# A nanobody against ribosomal protein L35Ae

The surface this nanobody covers on eukaryotic ribosomal protein L35Ae is a patch of β-strands bordered by loops and a short helical stretch. It mixes hydrophobic side chains with polar and basic ones.

Target: MATDRLYSKGRVLGYERAMRNQNPNTSLIQVEGVQTTKDAQFYLGKRIAYVYRAKREVNGSKIRVIWGRIARTHGTNGVVKARFRNNLPPKSFGASVRIVSSQGT

Starting nanobody: QVQLQESGGGLVQAGGSLRLSCAASGSDADIDNSGWYRQAPGKQREFVAISHDGYTRQAGSVKGRFTISRDNAKNTVYLQMNSLEPEDTAVYYCNVLDRSNLYWGQGTQVTVSA

The two are predicted to dock like this:
């Protein structure tokens, strides 16, 4: 279905939690179409981008990107943990992210 | 250890409304991080709405028509669905992210007739 794209899609679920504390350095991502931990392992180490539209232009564009990497699988149901260069803002929860499928080189 | 049970689905005419409920069972279940997804026949499960620590987001296709909410006293997540269209026909699933584990319900069928 999406095999000819340069990226796969994911959805931000929220921050990692440890007991009662959130860790905003690590976001939980549901990889689209992935329902098992085994299938999610394919995505380890891949780059991931949160692309959003800002209010102000920079260099003629309002489009901004926060880059990160998928660090490990998490639990069941195809969830992965990603670390971004800048913590994702809470407004990112539920937003699409792009996982670069050809970044291995 | 979290069990989720969706309800409130059914047959409704286009333009109508439904409210879906997702009851979480377990004395320590935490519904602060919850969402709704749907899956039409032959399609992948798609995002509908999410609620996390007071922030909500809906998919663009349902924005302005669907609202996610919750009642912590009843440990229940809701999806209010207004102005329903035939394209909204799907099985609707709730999920809850509790202690970094993602739990899914069984789904409830929503059918919107023209």
């Amino acid at each position: 279905m999406a095999t000819d794209r340069l990226y796969s899609k994911g959805r931000v679920l929220g921050y990692e939690r440890a007991m009662r504390n959130q860790n905003p350095n690590t976001s939980l991502i549901q990889v689209e179409g992935v329902q098992t931990t085994k299938d999610a392992q394919f995505y380890l180490g891949k780059r991931i981008a949160y692309v959003y539209r800002a209010k102000r232009e920079v260099n003629g564009s309002k489009i901004r990107v926060i880059w990160g990497r998928i660090a490990r699988t998490h639990g069941t149901n195809g969830v992965v943990k990603a670390r971004f260069r800048n913590n994702l803002p809470p407004k990112s929860f539920g937003a699409s992210v792009r996982i670069v499928s050809s970044q291995g080189t | 250890q979290v069990q989720l049970q969706e309800s409130g689905g059914g047959l409704v005419q286009a333009g109508g409304s439904l409210r879906l409920s997702c009851a979480a069972s377990g004395s320590d279940a935490d519904i602060d991080n919850s969402g709704w997804y749907r899956q039409a026949p032959g399609k992948q499960r798609e995002f509908v709405a999410i609620s996390h620590d007071g922030y909500t987001r809906q998919a663009g296709s349902v924005k302005g028509r669907f609202t996610i909410s919750r009642d912590n006293a009843k440990n229940t997540v809701y999806l209010q669905m207004n102005s329903l269209e035939p394209e909204d026909t799907a099985v609707y699933y709730c999920n809850v992210l509790d202690r970094s584990n993602l739990y899914w319900g069984q789904g409830t069928q929503v059918t919107v007739s023209a």

Numbering runs sequentially along each chain, with no antibody scheme. All structures and binding outcomes here are model predictions rather than measurements. The starting nanobody has no reliably modelled position on the target, and each variant is built on the running best and compared with it.

## CDR2 and CDR3 across the strands and helix

The first swap, R57N in CDR2, gives a predicted gain and becomes the running best. The nanobody now takes a defined position, with N57 just brushing target K91 and F93. So light a contact explains little, though removing a long, positive side chain near a lysine may help.

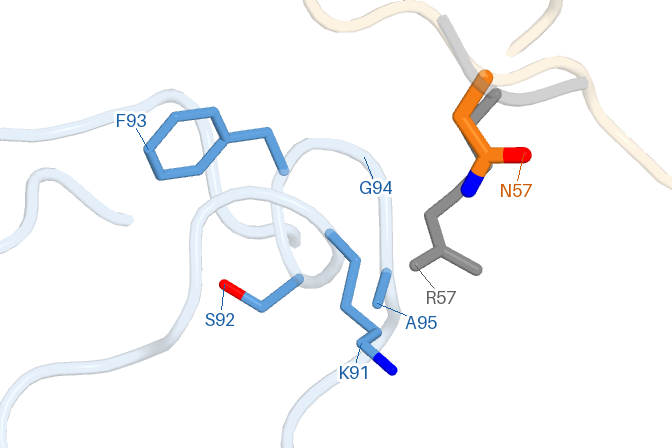
R57N beside target K91, F93 and G94, with the old side chain gray, the new one orange and target residues blue. Throughout, dashed lines are the polar contacts of just the one model drawn; a bond that most other predictions lack is treated as absent in the text.

L97F, in CDR3, is predicted to destabilize the complex. The leucine rests against target L13 and L28, whereas the phenylalanine variant cannot be placed reliably. Both are hydrophobic, so I suspect the ring is the wrong shape.

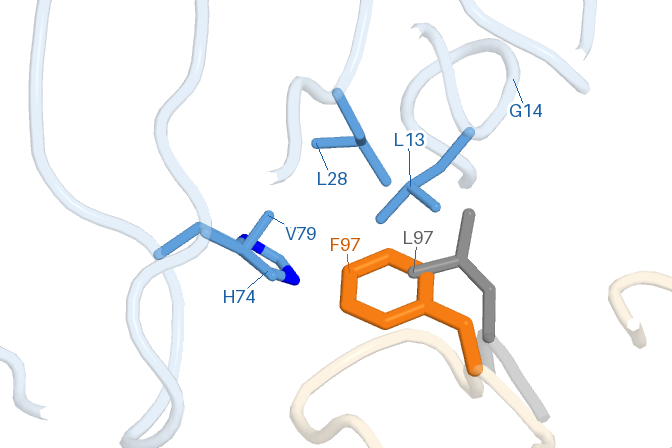
L97F with target L13, L28 and V79.

At the same position, L97P brings a large predicted loss, again without a settled binding mode. Proline probably cannot reach both target leucines, and it also constrains the loop's backbone.

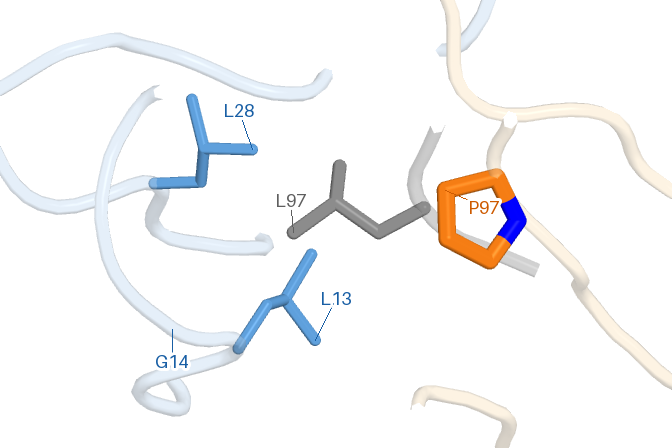
L97P with target L13, G14 and L28.

Combining I50D and Y55L in CDR2 is predicted to destabilize the complex severely. In the running best, I50 lies against target L13, F93 and G94, and Y55 against target P90 and K91; the variant has no dependable pose. Burying a carboxylate among nonpolar groups should be costly, but losing the tyrosine ring could matter too.

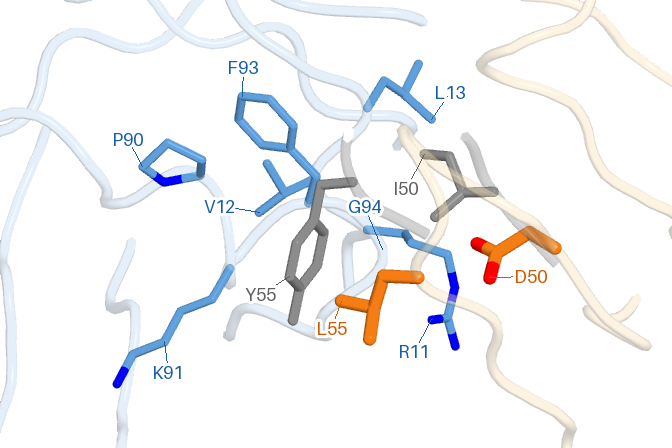
I50D and Y55L with target L13, P90, K91, F93 and G94.

H52W produces a predicted loss. The histidine contacts target G14 and F93 and hydrogen-bonds to the backbone of target Y15. With tryptophan the placement becomes uncertain, perhaps because the fused rings fit poorly so near the strand.

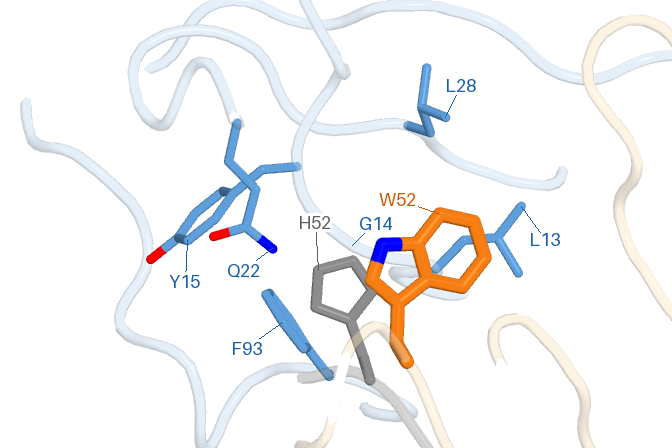
H52W with target G14, Y15 and F93.

Lengthening the amide with N57Q causes a large predicted loss. The glancing contact with target K91 and F93 gives way to an unresolved interface. Glutamine adds only a methylene, which suggests that length matters here.

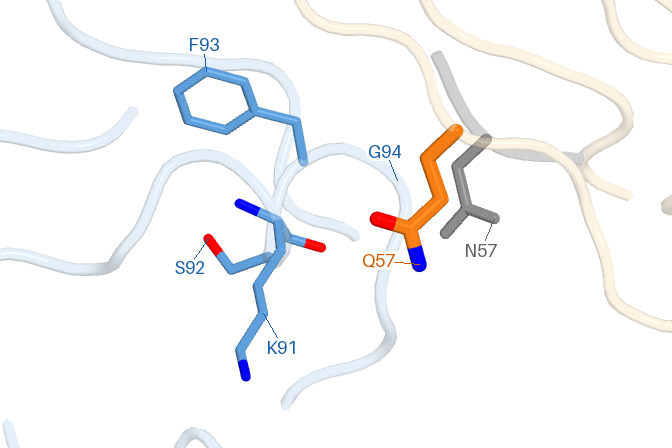
N57Q with target K91, F93 and G94.

In CDR3, R99F is predicted to destabilize the complex. The nanobody's arginine lies against target R17, and the phenylalanine variant finds no clear position. An aromatic ring can pair well with arginine, so the contacts leave this result unexplained.

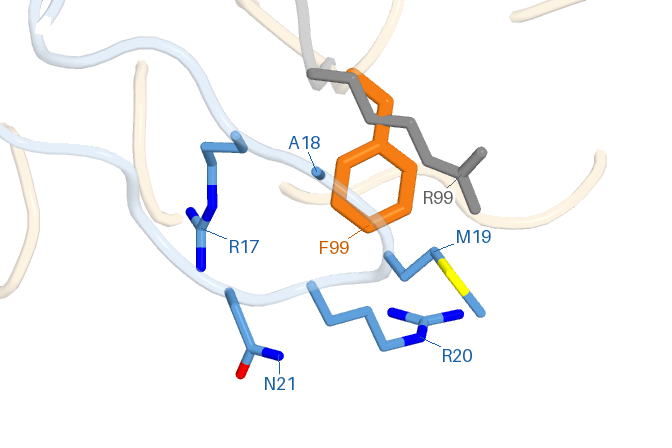
R99F with target R17, A18 and M19.

I50F together with H52M gives a heavy predicted loss, and the pose becomes unreliable. One swap adds bulk against target L13, F93 and G94; the other removes the ring that hydrogen-bonds to the target's Y15 backbone. Either could be responsible.

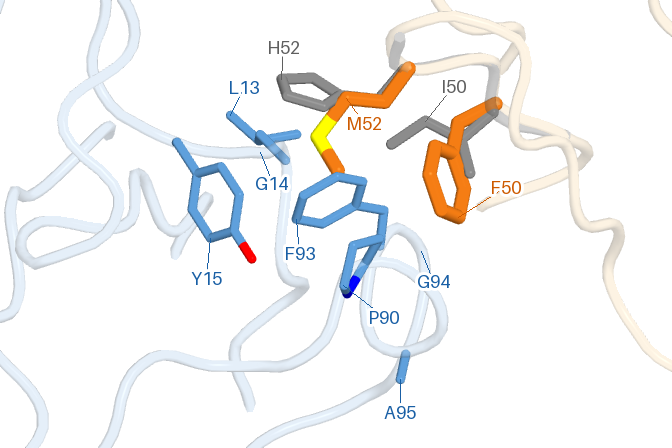
I50F and H52M, laid onto the earlier design's pose, with target L13, G14, Y15 and F93.

For Y55H paired with L97F, the result is a predicted loss. The swaps alter the residues facing target P90 and K91 and target L13 and L28, respectively, and no convincing pose remains. Since L97F is unfavorable alone, we learn little about histidine at 55.

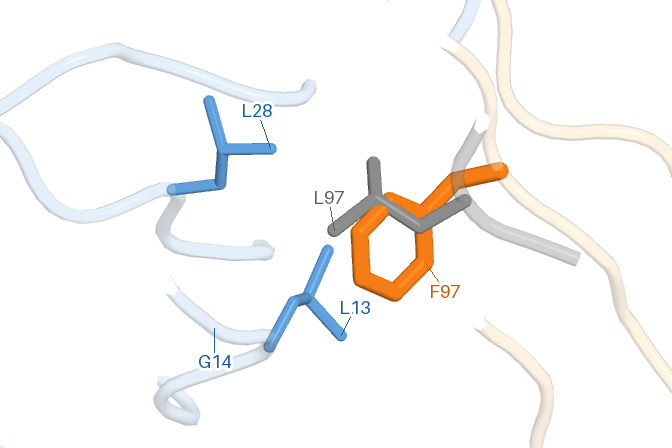
L97F with target L13, G14 and L28.

## The H74 to N77 loop and the F93 flank

Trimming CDR3 with L102A is predicted to destabilize the complex greatly. L102 nestles against target L13 and V79 while its backbone hydrogen-bonds to target N77; the alanine variant cannot be positioned with confidence. Alanine keeps the same backbone groups, so the missing hydrophobic bulk is the likely cause.

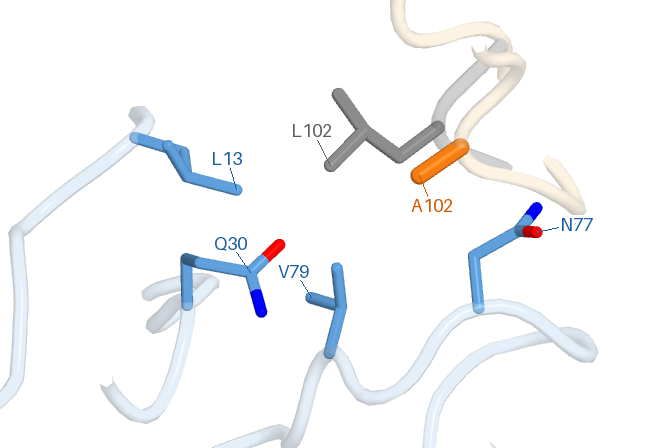
L102A with target L13, N77 and V79.

S100P leads to a predicted loss and an uncertain pose. The serine contacts target L28 and H74 and makes a backbone hydrogen bond to the histidine. Proline lacks a backbone NH and restricts the turn, and either change could upset that arrangement.

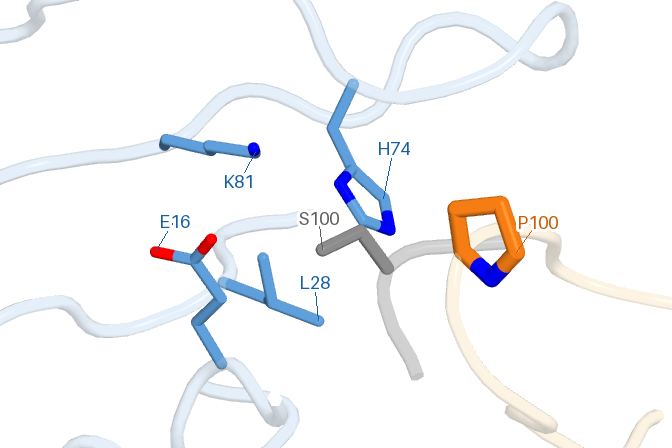
S100P with target L28 and H74.

Back in CDR2, N57M gives a large predicted loss, leaving no reliable pose where asparagine grazes target K91 and F93. Arginine, glutamine and methionine differ in chemistry, but all are longer than asparagine and all fare worse. I infer that this spot suits a short side chain.

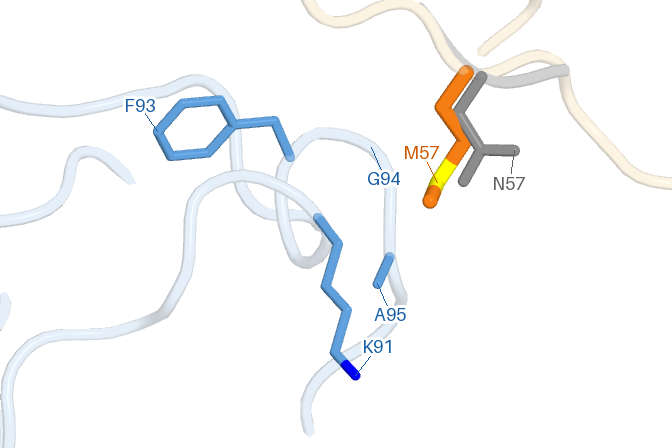
N57M with target K91, F93 and G94.

The pair I50V and S100N is predicted to destabilize the complex, and its placement is doubtful. Valine offers less surface to target L13, F93 and G94, while asparagine is bulkier than serine beside target L28 and H74. Their effects cannot be separated.

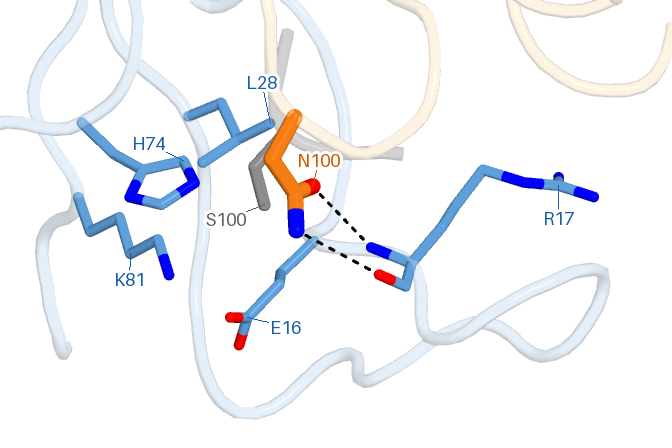
S100N with target L28 and H74.

N101D yields a predicted gain and is carried forward with R57N. The asparagine only skims target H74 and G75. The aspartate settles against target G75 and T76, hydrogen-bonding to T76, including its backbone, and to N77. A carboxylate is a strong acceptor, which plausibly suits this loop's donors. Elsewhere, nanobody H52 gains a hydrogen bond to target Q22, and the backbone of nanobody D98 gains one to target H74.

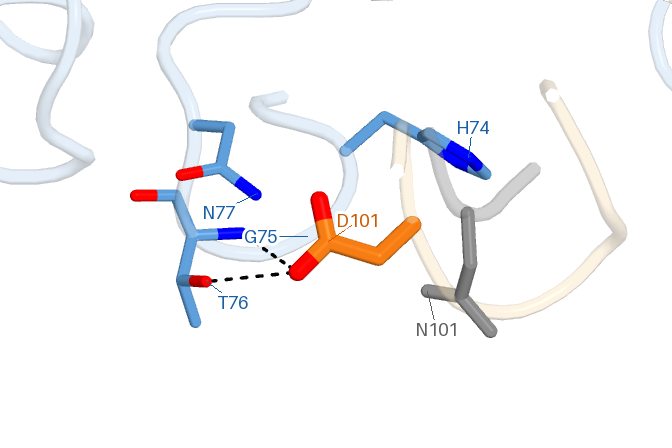
N101D with target H74, G75, T76 and N77.

## CDR1 and CDR2 along L13 to R17

D32Y in CDR1 with H52Y in CDR2 is predicted to stabilize the complex substantially, and both swaps join the running best. Y32 lies against target R17, which the aspartate scarcely reaches. Y52 keeps the histidine's contacts with target G14 and F93 and its hydrogen bond to Q22, and extends to Y15 and R17. Nanobody N33 also gains a hydrogen bond to the target's L13 backbone.

In exchange, nanobody D53 loses its salt bridge to target R17 and its hydrogen bond to target Q22, and nanobody R99 leaves R17. Aromatic packing around the arginine may outweigh these losses, though neither tyrosine can be credited alone.

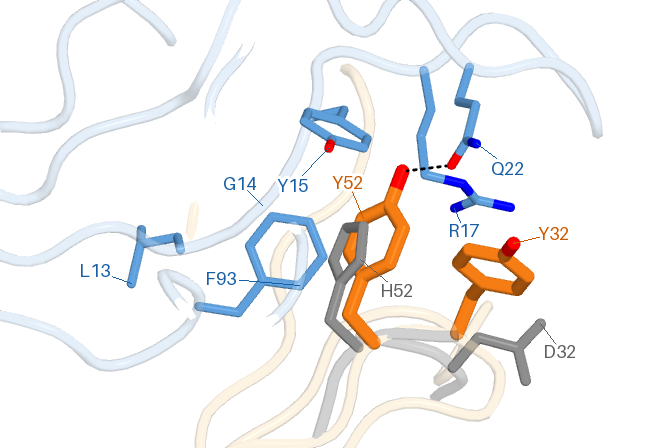
D32Y and H52Y with target G14, Y15, R17, Q22 and F93.

Y52M then brings a large predicted loss. Methionine still touches target G14, Y15, Q22 and F93, but gives up the R17 contact and the hydrogen bond to Q22. Nanobody D53 regains its own bond to Q22, evidently without compensating. The position seems to favor a single ring that can hydrogen-bond, given how methionine and the bulkier tryptophan fare.

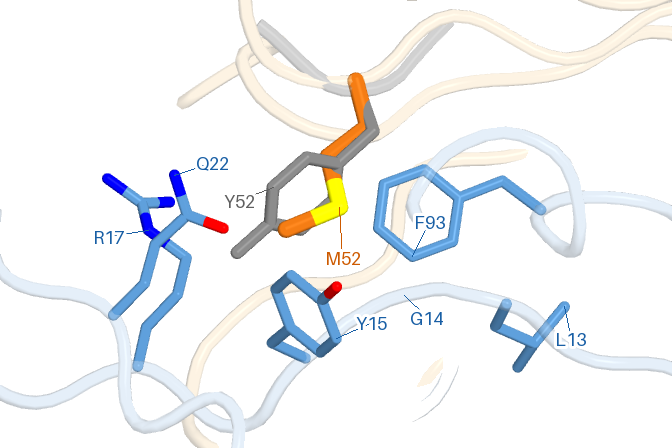
Y52M with target G14, Y15, R17, Q22 and F93.

N33I, in CDR1, is predicted to destabilize the complex. Isoleucine packs against target L13 but cannot make asparagine's hydrogen bond to that residue's backbone. Nanobody Y32 gains a bond to the target's Y15 backbone, yet on the nanobody Y52 loses target R17, L97 loses target L13, and D98 loses its backbone bond to target H74. The asparagine may help keep the neighboring loops in register.

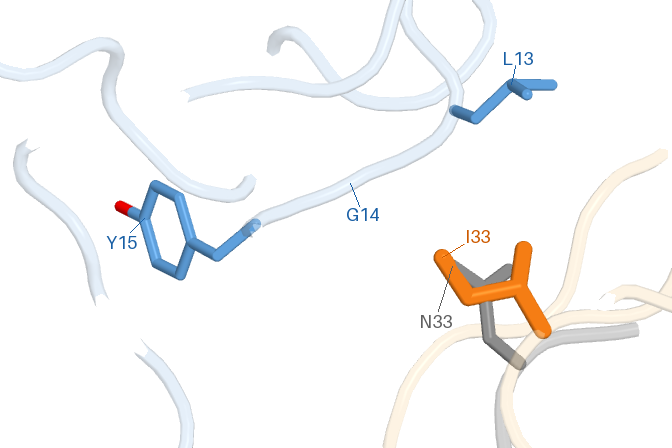
N33I with target L13, G14 and Y15.

## The whole interface

The best design overall carries D32Y, H52Y, R57N and N101D. It has a confidently modelled interface and represents a large predicted gain over the start.

Final nanobody: QVQLQESGGGLVQAGGSLRLSCAASGSDADIYNSGWYRQAPGKQREFVAISYDGYTNQAGSVKGRFTISRDNAKNTVYLQMNSLEPEDTAVYYCNVLDRSDLYWGQGTQVTVSA

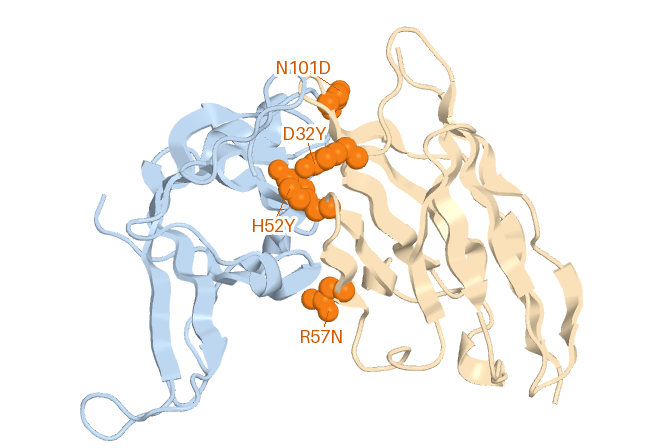
The final complex, with the target pale blue, the nanobody pale orange and the side chains that differ from the start as orange spheres.

The predictions favor a hydrophobic center of medium-sized aliphatic side chains. Nanobody I50, L97 and L102 surround target L13 and reach F93, L28 and V79, respectively. Beside them, nanobody Y55 covers target P90 and F93. Framework Y37 and F47 contact target R11, and nanobody D30 forms a salt bridge with target R17, although no swap tests these three.

Around that center, the models favor nanobody tyrosines at 32 and 52, taken together, against target R17, with Y52 also bonding to target Q22. They prefer short polar side chains for the other anchors: N33 for the target's L13 backbone, N57 for its F93 backbone, which it hydrogen-bonds in the final model, and D101 for its T76 and N77.

On the nanobody, the predictions argue against long side chains at 57, proline at 97 or 100, phenylalanine at 97 or 99, alanine at 102, tryptophan or methionine at 52, and isoleucine at 33. Keeping I50 is the cautious choice, since every variant that changes it shows a predicted loss, though always alongside another swap.